Designing a minibinder against putative xanthine dehydrogenase subunit A

Target, putative xanthine dehydrogenase subunit A: MPSKFLDEARDPLIIAEGWMKDGKDVAIATVVETWGSAPRPVGSHLVIDAEGTFHGSVSGGCVEGAVISEALDVIGSGQPKMLEFGVADETAWQVGLSCGGRIRVYVERLG

Starting binder: SFRARKRKEFVELLANIKSYVRFFKRIGHKPKKTAQIYIERMQKFHREVDPEDEELLQEVDDLIALLKRVRAQ

The predicted pose of the binder on its target:
């Protein structure tokens, strides 16, 4: 497979560093707590530039769009946000791309 | 097993936090709030680690100490 496929699997922190060297405004979202069947473990990152380009994952596709929208606000304001996603349904452990669990995500601007 | 899977998740988290701290230092970011968040998470993990797993407990303590130094900057 071409190197673009491998780039999507690369460390989001390395990608974010490259964006910052290119002069882009960047935010990072970090999974800081999970409950239930959360798709990604604590410590997972999603990095977002001001154009909405992103790498990494906080939810395996479940809430990435919402996190990206909040990250664009964080880039503009400079004010970090603590986000929570998911449902308080403790029986929703059997979900694919739908969040059955709950995650807490901290979003902050880099730089 | 459940404990082995939990241990792997924890080791991965430690590595990710260390990479995060090195990254922030490299770019000149001062992650005081993020450092506090990670300290609290590591203190929670310290209570969840098998108390006979002395190597892992030491790694957790070392990382907490590192994060506290980062927070103080």
């Amino acid at each position: 497979m071409p190197s673009k496929f491998l780039d999507e699997a690369r460390d989001p922190l390395i990608i974010a560093e490259g964006w910052m060297k290119d002069g882009k405004d960047v935010a990072i979202a970090t999974v800081v707590e999970t409950w239930g069947s959360a798709p990604r473990p604590v410590g997972s990152h999603l990095v977002i530039d001001a154009e909405g380009t992103f790498h990494g994952s906080v939810s395996g596709g479940c809430v990435e769009g919402a996190v990206i929208s909040e990250a664009l606000d964080v880039i503009g304001s400079g004010q970090p946000k603590m986000l929570e996603f998911g449902v308080a349904d403790e029986t929703a452990w059997q979900v694919g791309l739908s969040c059955g669990g709950r995650i807490r995500v901290y979003v902050e601007r880099l730089g | 097993s459940f404990r082995a899977r939990k241990r792997k998740e924890f080791v991965e988290l430690l590595a990710n936090i260390k990479s995060y701290v090195r990254f922030f230092k490299r770019i000149g970011h001062k992650p005081k709030k993020t450092a506090q968040i990670y300290i609290e998470r590591m203190q929670k993990f310290h209570r969840e680690v098998d108390p006979e797993d002395e190597e892992l407990l030491q790694e957790v303590d070392d990382l907490i100490a590192l994060l506290k130094r980062v927070r103080a900057q």

Every structure and every effect on binding described here is a computational prediction, not a measurement.

1. Problem: The starting binder is the first working design. Its R26, on helix 1, lies against target E17 and forms a salt bridge with it. What does R26H do? Solution: The variant scores below the working design, so R26 stays. The prediction cannot place it reliably on the target, leaving the new contacts unknown. Histidine is shorter than arginine and mostly uncharged, so it is probably a poorer partner for the glutamate.

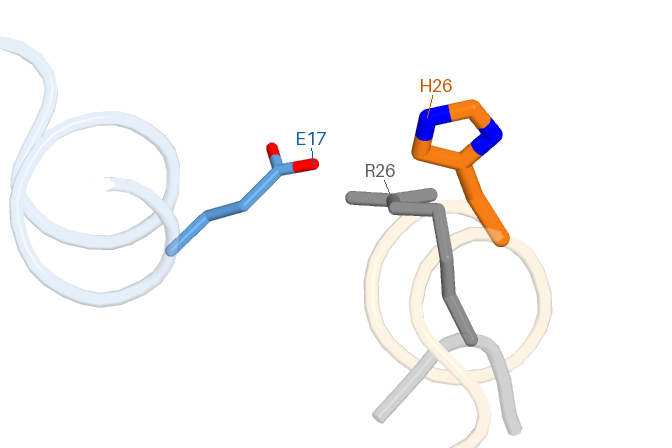
R26H beside target E17, with the old side chain in gray, the new one in orange and the target residue in blue. Dashes in these pictures mark polar contacts in a single prediction; some don't hold up in repeat predictions, and the text doesn't count them.

2. Problem: Binder F23, on helix 1, touches target L13, E17 and L110. Binder H29, in the following loop, hydrogen-bonds to target E108 and also touches L110. How do F23L and H29F fare together? Solution: The pair is predicted to bind worse and is dropped. No dependable binding arrangement emerges. Leucine offers less surface than phenylalanine, and a phenyl ring cannot replace histidine's hydrogen bond, so either mutation could be responsible.

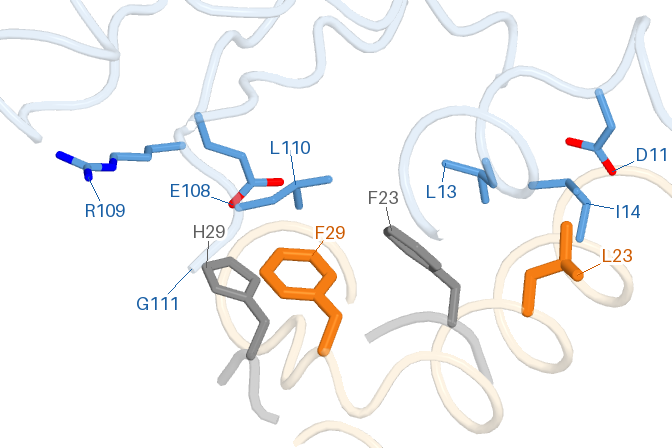
F23L and H29F, with target residues including L13, E108 and L110.

3. Problem: F23G removes the side chain that meets target L13, E17 and L110. What follows? Solution: This variant scores below the working design, which keeps F23. Its position on the target is uncertain. Glycine probably leaves a gap where the ring bridged these residues, and its flexibility may also weaken the binder's helix.

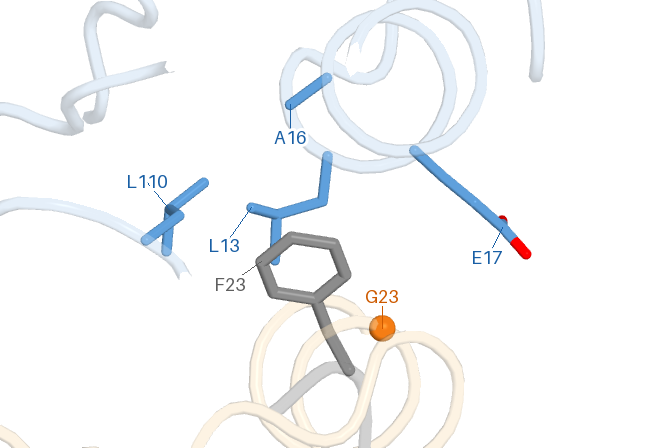
F23G near target L13, A16, E17 and L110.

4. Problem: Binder Y20, on helix 1, contacts target I28 and H45 and hydrogen-bonds to E108. Binder I37, on helix 2, rests on target V32. What comes of combining Y20L and I37L? Solution: The variant is predicted to bind far better and becomes the working design. L20 meets target L13, T30 and H45, while L37 spans target V32, M82 and Y106. Binder E12 also gains contact with target P41, and binder Y38 touches target V32 and hydrogen-bonds to the backbone of V31. Leucine's shape may seat the helices better on the target's strands, though the two mutations' contributions cannot be separated.

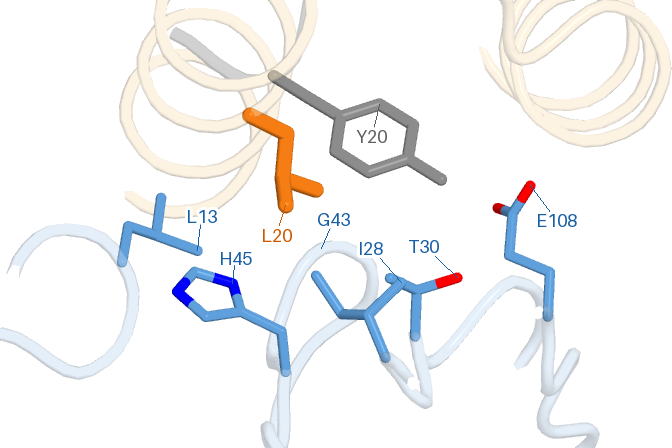
Y20L among target L13, I28, T30, G43, H45 and E108.

5. Problem: Binder L37 now lies across target V32, M82 and Y106. How does L37V, another hydrophobic choice, compare? Solution: It scores far below the working design, and L37 is retained. Valine reaches only target M82. Binder T34 and Y38 pick up contacts, but binder E12, L20 and F23 lose those with target P41, T30 and A16, respectively. Valine is probably too short to cover this patch, and its branching next to the backbone suits a helix less well.

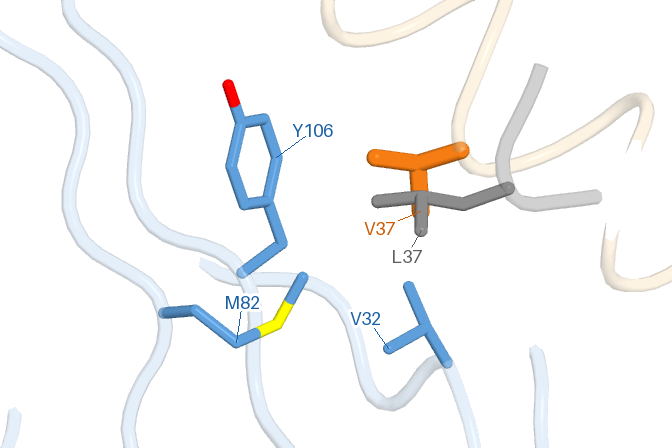
L37V facing target V32, M82 and Y106.

6. Problem: Binder S19, on helix 1, grazes target L13, while binder R41, on helix 2, forms a salt bridge with target E33. What is the effect of S19K with R41D? Solution: The variant is predicted to bind far worse, and neither mutation is kept. K19 forms a salt bridge with target D11 and leans on target L13, but D41 only brushes target V32 and V42. A negative charge near target E33 is a plausible cause, although this pair alone cannot establish that.

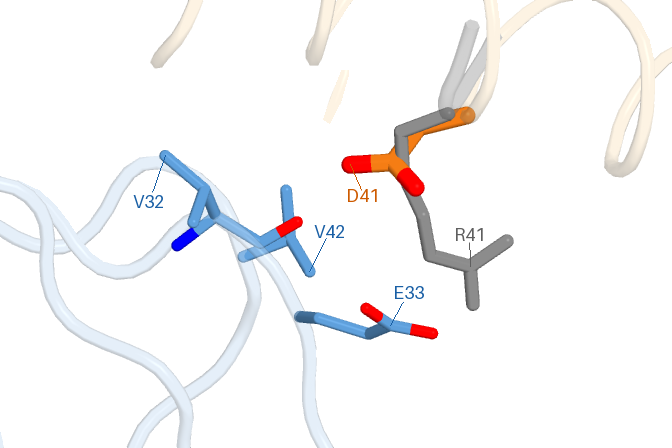
R41D near target V32, E33 and V42.

7. Problem: Binder T34, on helix 2, hydrogen-bonds to target E108. What happens when T34L exchanges its small polar side chain for a larger nonpolar one? Solution: The variant scores above the working design and replaces it. L34 settles against target T30 and Y106, although binder E12, N16 and L20 lose touch with target P41, G43 and T30, respectively. Covering this strand surface with a hydrophobic group appears to be worth more than the hydrogen bond.

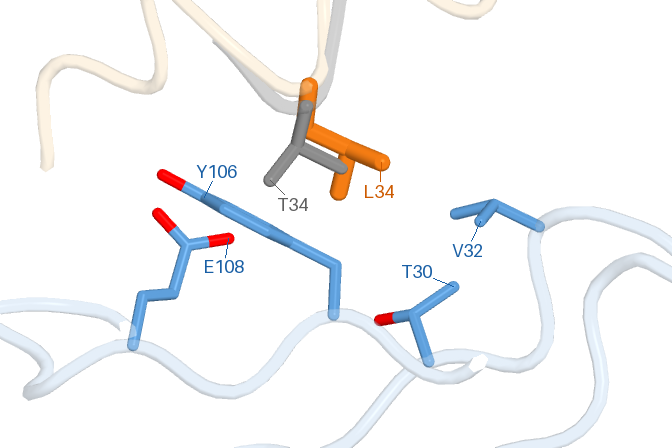
T34L with target T30, V32, Y106 and E108.

8. Problem: Binder K33, on helix 2, lies along target Y106. How does K33I fare? Solution: It scores level with the working design, so K33 remains. Isoleucine touches the same tyrosine. The hydrocarbon part of lysine probably already supplies what this contact needs.

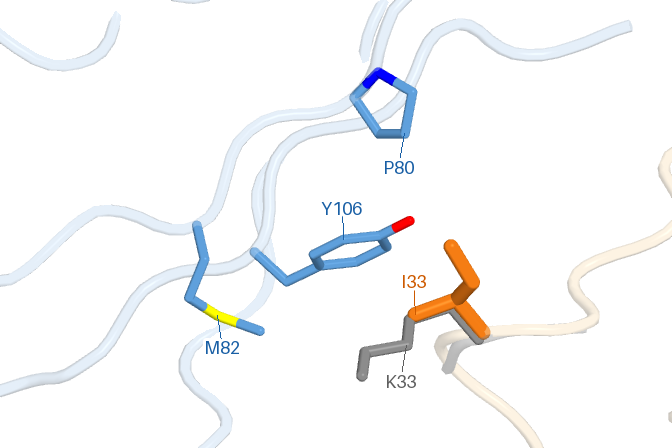
K33I near target P80, M82 and Y106.

9. Problem: The binder's loop residue H29 touches target L110 and hydrogen-bonds to E108 and the backbone of G111. What does H29N, which stays polar, do here? Solution: The variant is predicted to bind worse and is set aside. N29 still touches target L110 and bonds to the backbone of R109 and G111, but the link to E108 is gone. Binder F23 also loses target A16, and binder I27 loses target E17. Histidine's bond to the glutamate may help position the neighboring end of helix 1.

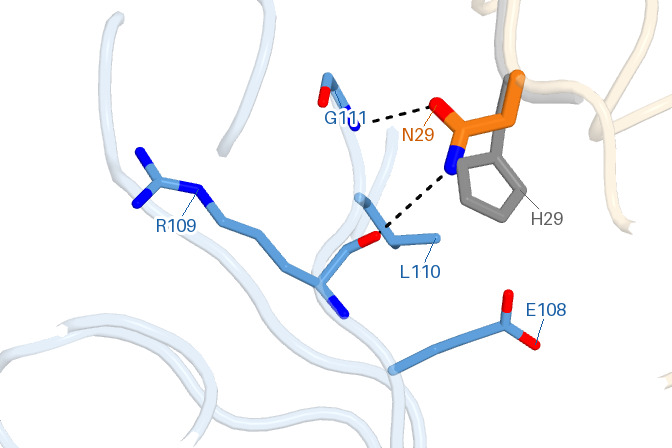
H29N alongside target E108, R109, L110 and G111.

10. Problem: In the working design, Y38 on helix 2 only skims target T30, V31, V42 and G43. What is the result of Y38L? Solution: Predicted to bind better, this variant becomes the working design. L38 rests on target V32. Binder E12 regains target P41, and binder N16 touches target G43 and hydrogen-bonds to the backbone of V42, though binder H29 loses its bond to target G111. Leucine seems to fit this nonpolar spot better than a bulky ring with a polar tip, perhaps letting helix 1 settle against the target's loop.

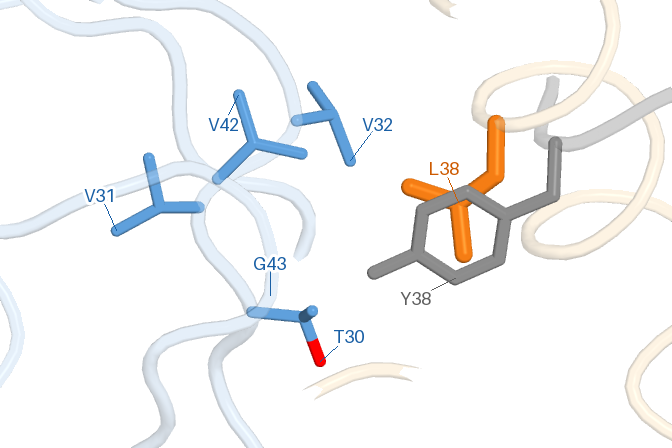
Y38L among target T30, V31, V32, V42 and G43.

11. Problem: On helix 1, binder L13 contacts target V42, and binder S19 lightly touches the target's own L13. What do L13I and S19K do together? Solution: The variant scores about the same as the working design, and neither mutation is adopted. I13 touches target P41 and V42, while K19 pairs with target D11 and lies against target L13. Binder R41 loses its salt bridge to target E33, so gains and losses may cancel. Since S19K is tolerated here, R41D looks the likelier cause of the drop in variant 6.

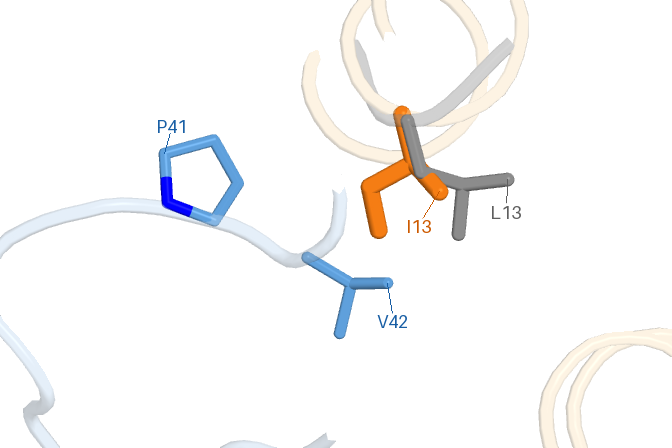
L13I beside target P41 and V42.

12. Problem: Binder L38 sits on target V32. How does L38H compare? Solution: It scores far below the working design, which keeps L38. Histidine makes only a glancing contact with target T30. Binder E12 and L20 lose target P41 and G43, respectively, and binder N16 shifts its hydrogen bond from the backbone of target V42 to that of G43. Binder H29 regains its bond to target G111. Taken with the tyrosine result, this suggests that a ring bearing polar atoms suits the site poorly.

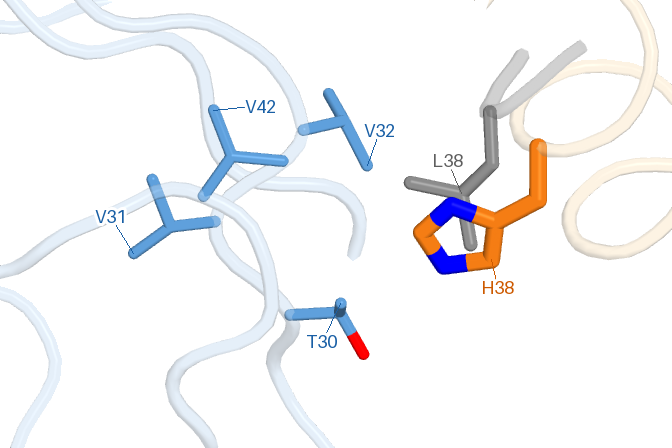
L38H with target T30, V31, V32 and V42.

13. Problem: Binder E12, on helix 1, leans on P41 in a target loop. What happens when E12V removes its charge? Solution: Predicted binding is essentially unchanged, and E12 stays. Valine also touches the proline, while binder L38 and R41 lose their packing against target V32 and E33, respectively. The proline contact apparently does not depend on charge.

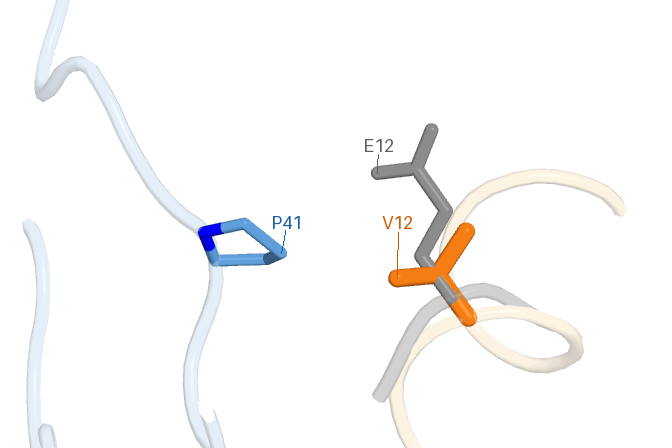
E12V next to target P41.

14. Problem: Binder L34 covers target T30 and Y106. What does L34A, which brings in a small, helix-friendly residue, do? Solution: The variant is predicted to bind far worse, so L34 is kept. Alanine touches target Y106 but no longer reaches T30. Binder N16 loses its hydrogen bond to target V42, and binder F24 and R41 lose packing against target L110 and E33, respectively. Being nonpolar is probably not enough here without the bulk to fill the space.

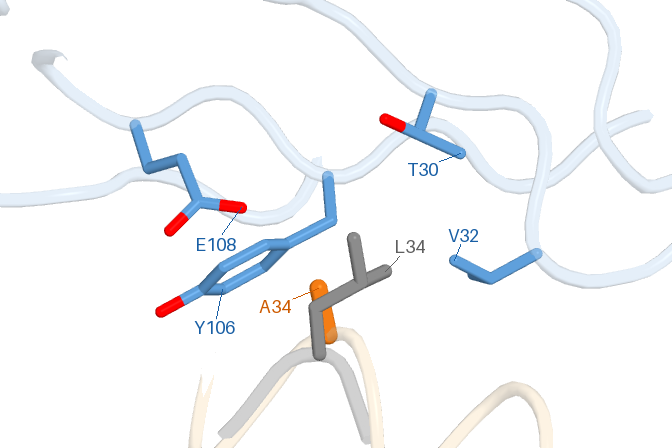
L34A facing target T30, V32, Y106 and E108.

15. Problem: Binder R41 touches target E33 and V42, forming a salt bridge with the glutamate. What follows from R41S? Solution: The variant scores on a par with the working design and is not carried forward. S41 hydrogen-bonds to the backbone of target V32, and binder K44 gains a bond to the backbone of target T34. The salt bridge appears dispensable, perhaps because these bonds compensate.

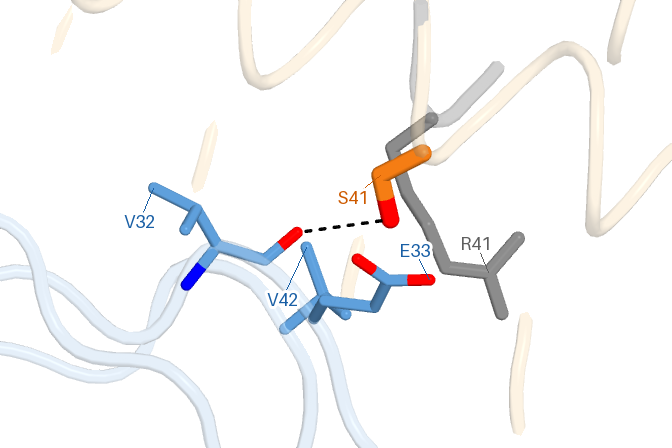
R41S with target V32, E33 and V42.

16. Problem: Binder S19 brushes target L13, and binder R41 engages target E33 and V42. How does S19K fare when paired with R41N? Solution: The variant is predicted to bind about as well as the working design, which stands. K19 is only just in reach of target D11 and L13, and N41 rests on target V42. Variant 6 also carries K19, though in an earlier background, so the contrast suggests that position 41 accepts a neutral side chain but not an acidic one.

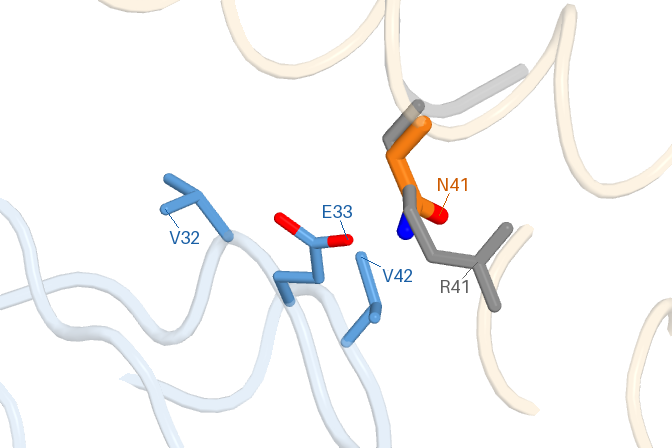
R41N beside target V32, E33 and V42.

17. Problem: Binder I27, near the end of helix 1, contacts target E17, M20 and L110. What does shortening it with I27V do? Solution: The two designs score about equally, and I27 is retained. Valine keeps target E17 and M20 but loses L110. That loss may matter little because binder F23, F24 and H29 also touch this leucine.

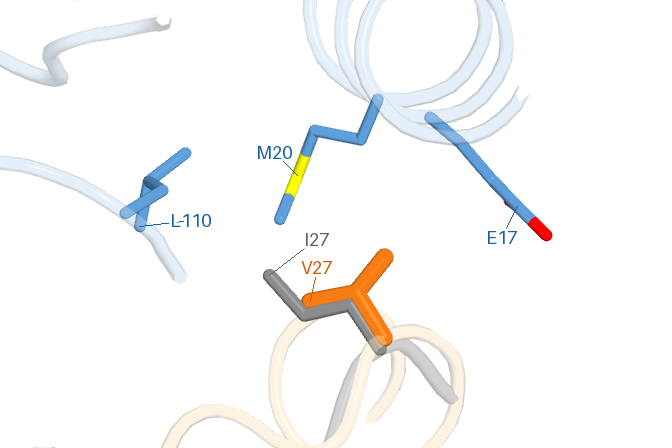
I27V near target E17, M20 and L110.

18. Problem: Binder F24, on helix 1, lies against target L110, and binder K44, on helix 2, forms a salt bridge with target E33. What comes of F24L with K44D? Solution: The pair scores below the working design and is discarded. L24 scarcely reaches target L110, and D44 has no lasting contact. Binder R41 gains target V32, but binder E12 and N16 lose their contacts along target P41, V42 and G43. Reduced hydrophobic coverage, the charge reversal near target E33, or both could be responsible.

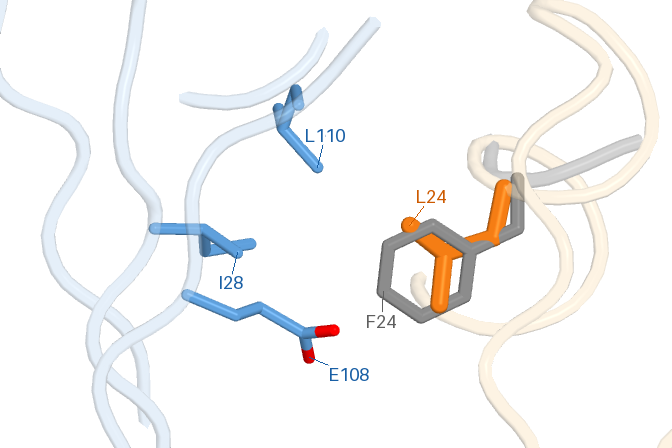
F24L with target I28, E108 and L110.

19. Problem: Binder Q58, on helix 3, makes no consistent contact with the target. What does Q58E do by adding a negative charge? Solution: Predicted binding stays about the same, and Q58 remains. Glutamate finds no stable partner on the target either, so the position is probably too remote for its charge to matter.

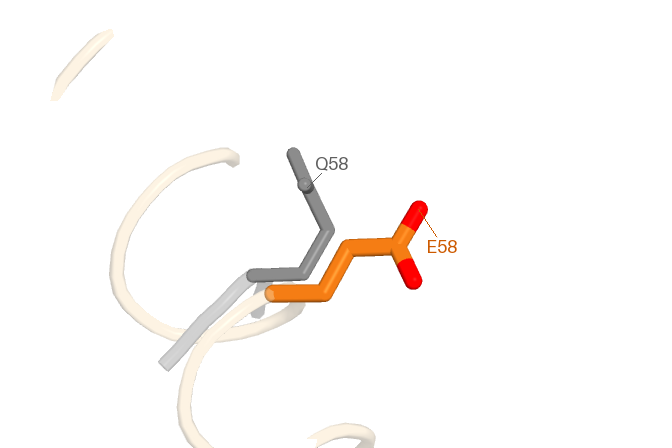
Q58E, with no target residue close enough to be drawn.

The best design overall is variant 10, which carries Y20L, T34L, I37L and Y38L. It is predicted to bind far better than the starting binder, and its interface is modelled with confidence.

Final sequence: SFRARKRKEFVELLANIKSLVRFFKRIGHKPKKLAQLLIERMQKFHREVDPEDEELLQEVDDLIALLKRVRAQ

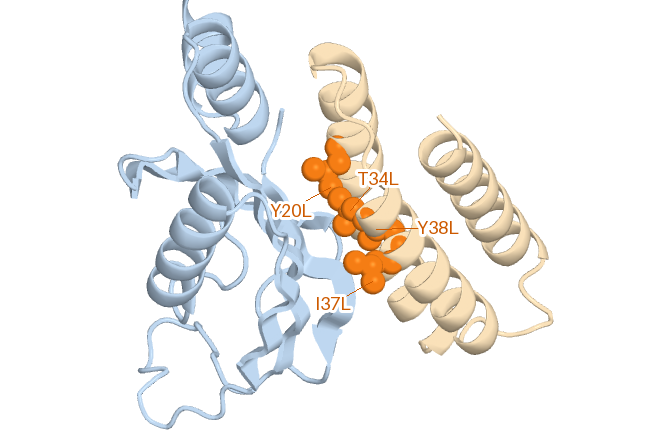
The final complex, with the target in pale blue, the binder in pale orange and the side chains that differ from the start as orange spheres.

Against this target, the predictions favor a leucine-rich face over the strands. Binder L34, L37 and L38 together cover target T30, V32, M82 and Y106. Alanine at 34 and valine at 37 appear too small, while threonine at 34 and tyrosine or histidine at 38 also score below leucine. Binder L20 extends this face to target L13, G43 and H45, although it is tested only together with I37L.

Around that core, the predictions favor keeping binder F23 against the target's helix and L110, R26 paired with target E17, and H29 bonded to target E108. Binder N16 adds a hydrogen bond to the backbone of target V42 but is never varied. Binder positions 12, 13, 19, 27, 33 and 58 tolerate the replacements tried, and 41 accepts serine or asparagine. Beyond shrinking the core leucines or making them polar, the changes to avoid are glycine at 23, histidine at 26 and asparagine at 29. Acidic residues at 41 or 44, near target E33, and leucine at 24 also look unfavorable, though that evidence comes only from paired mutations.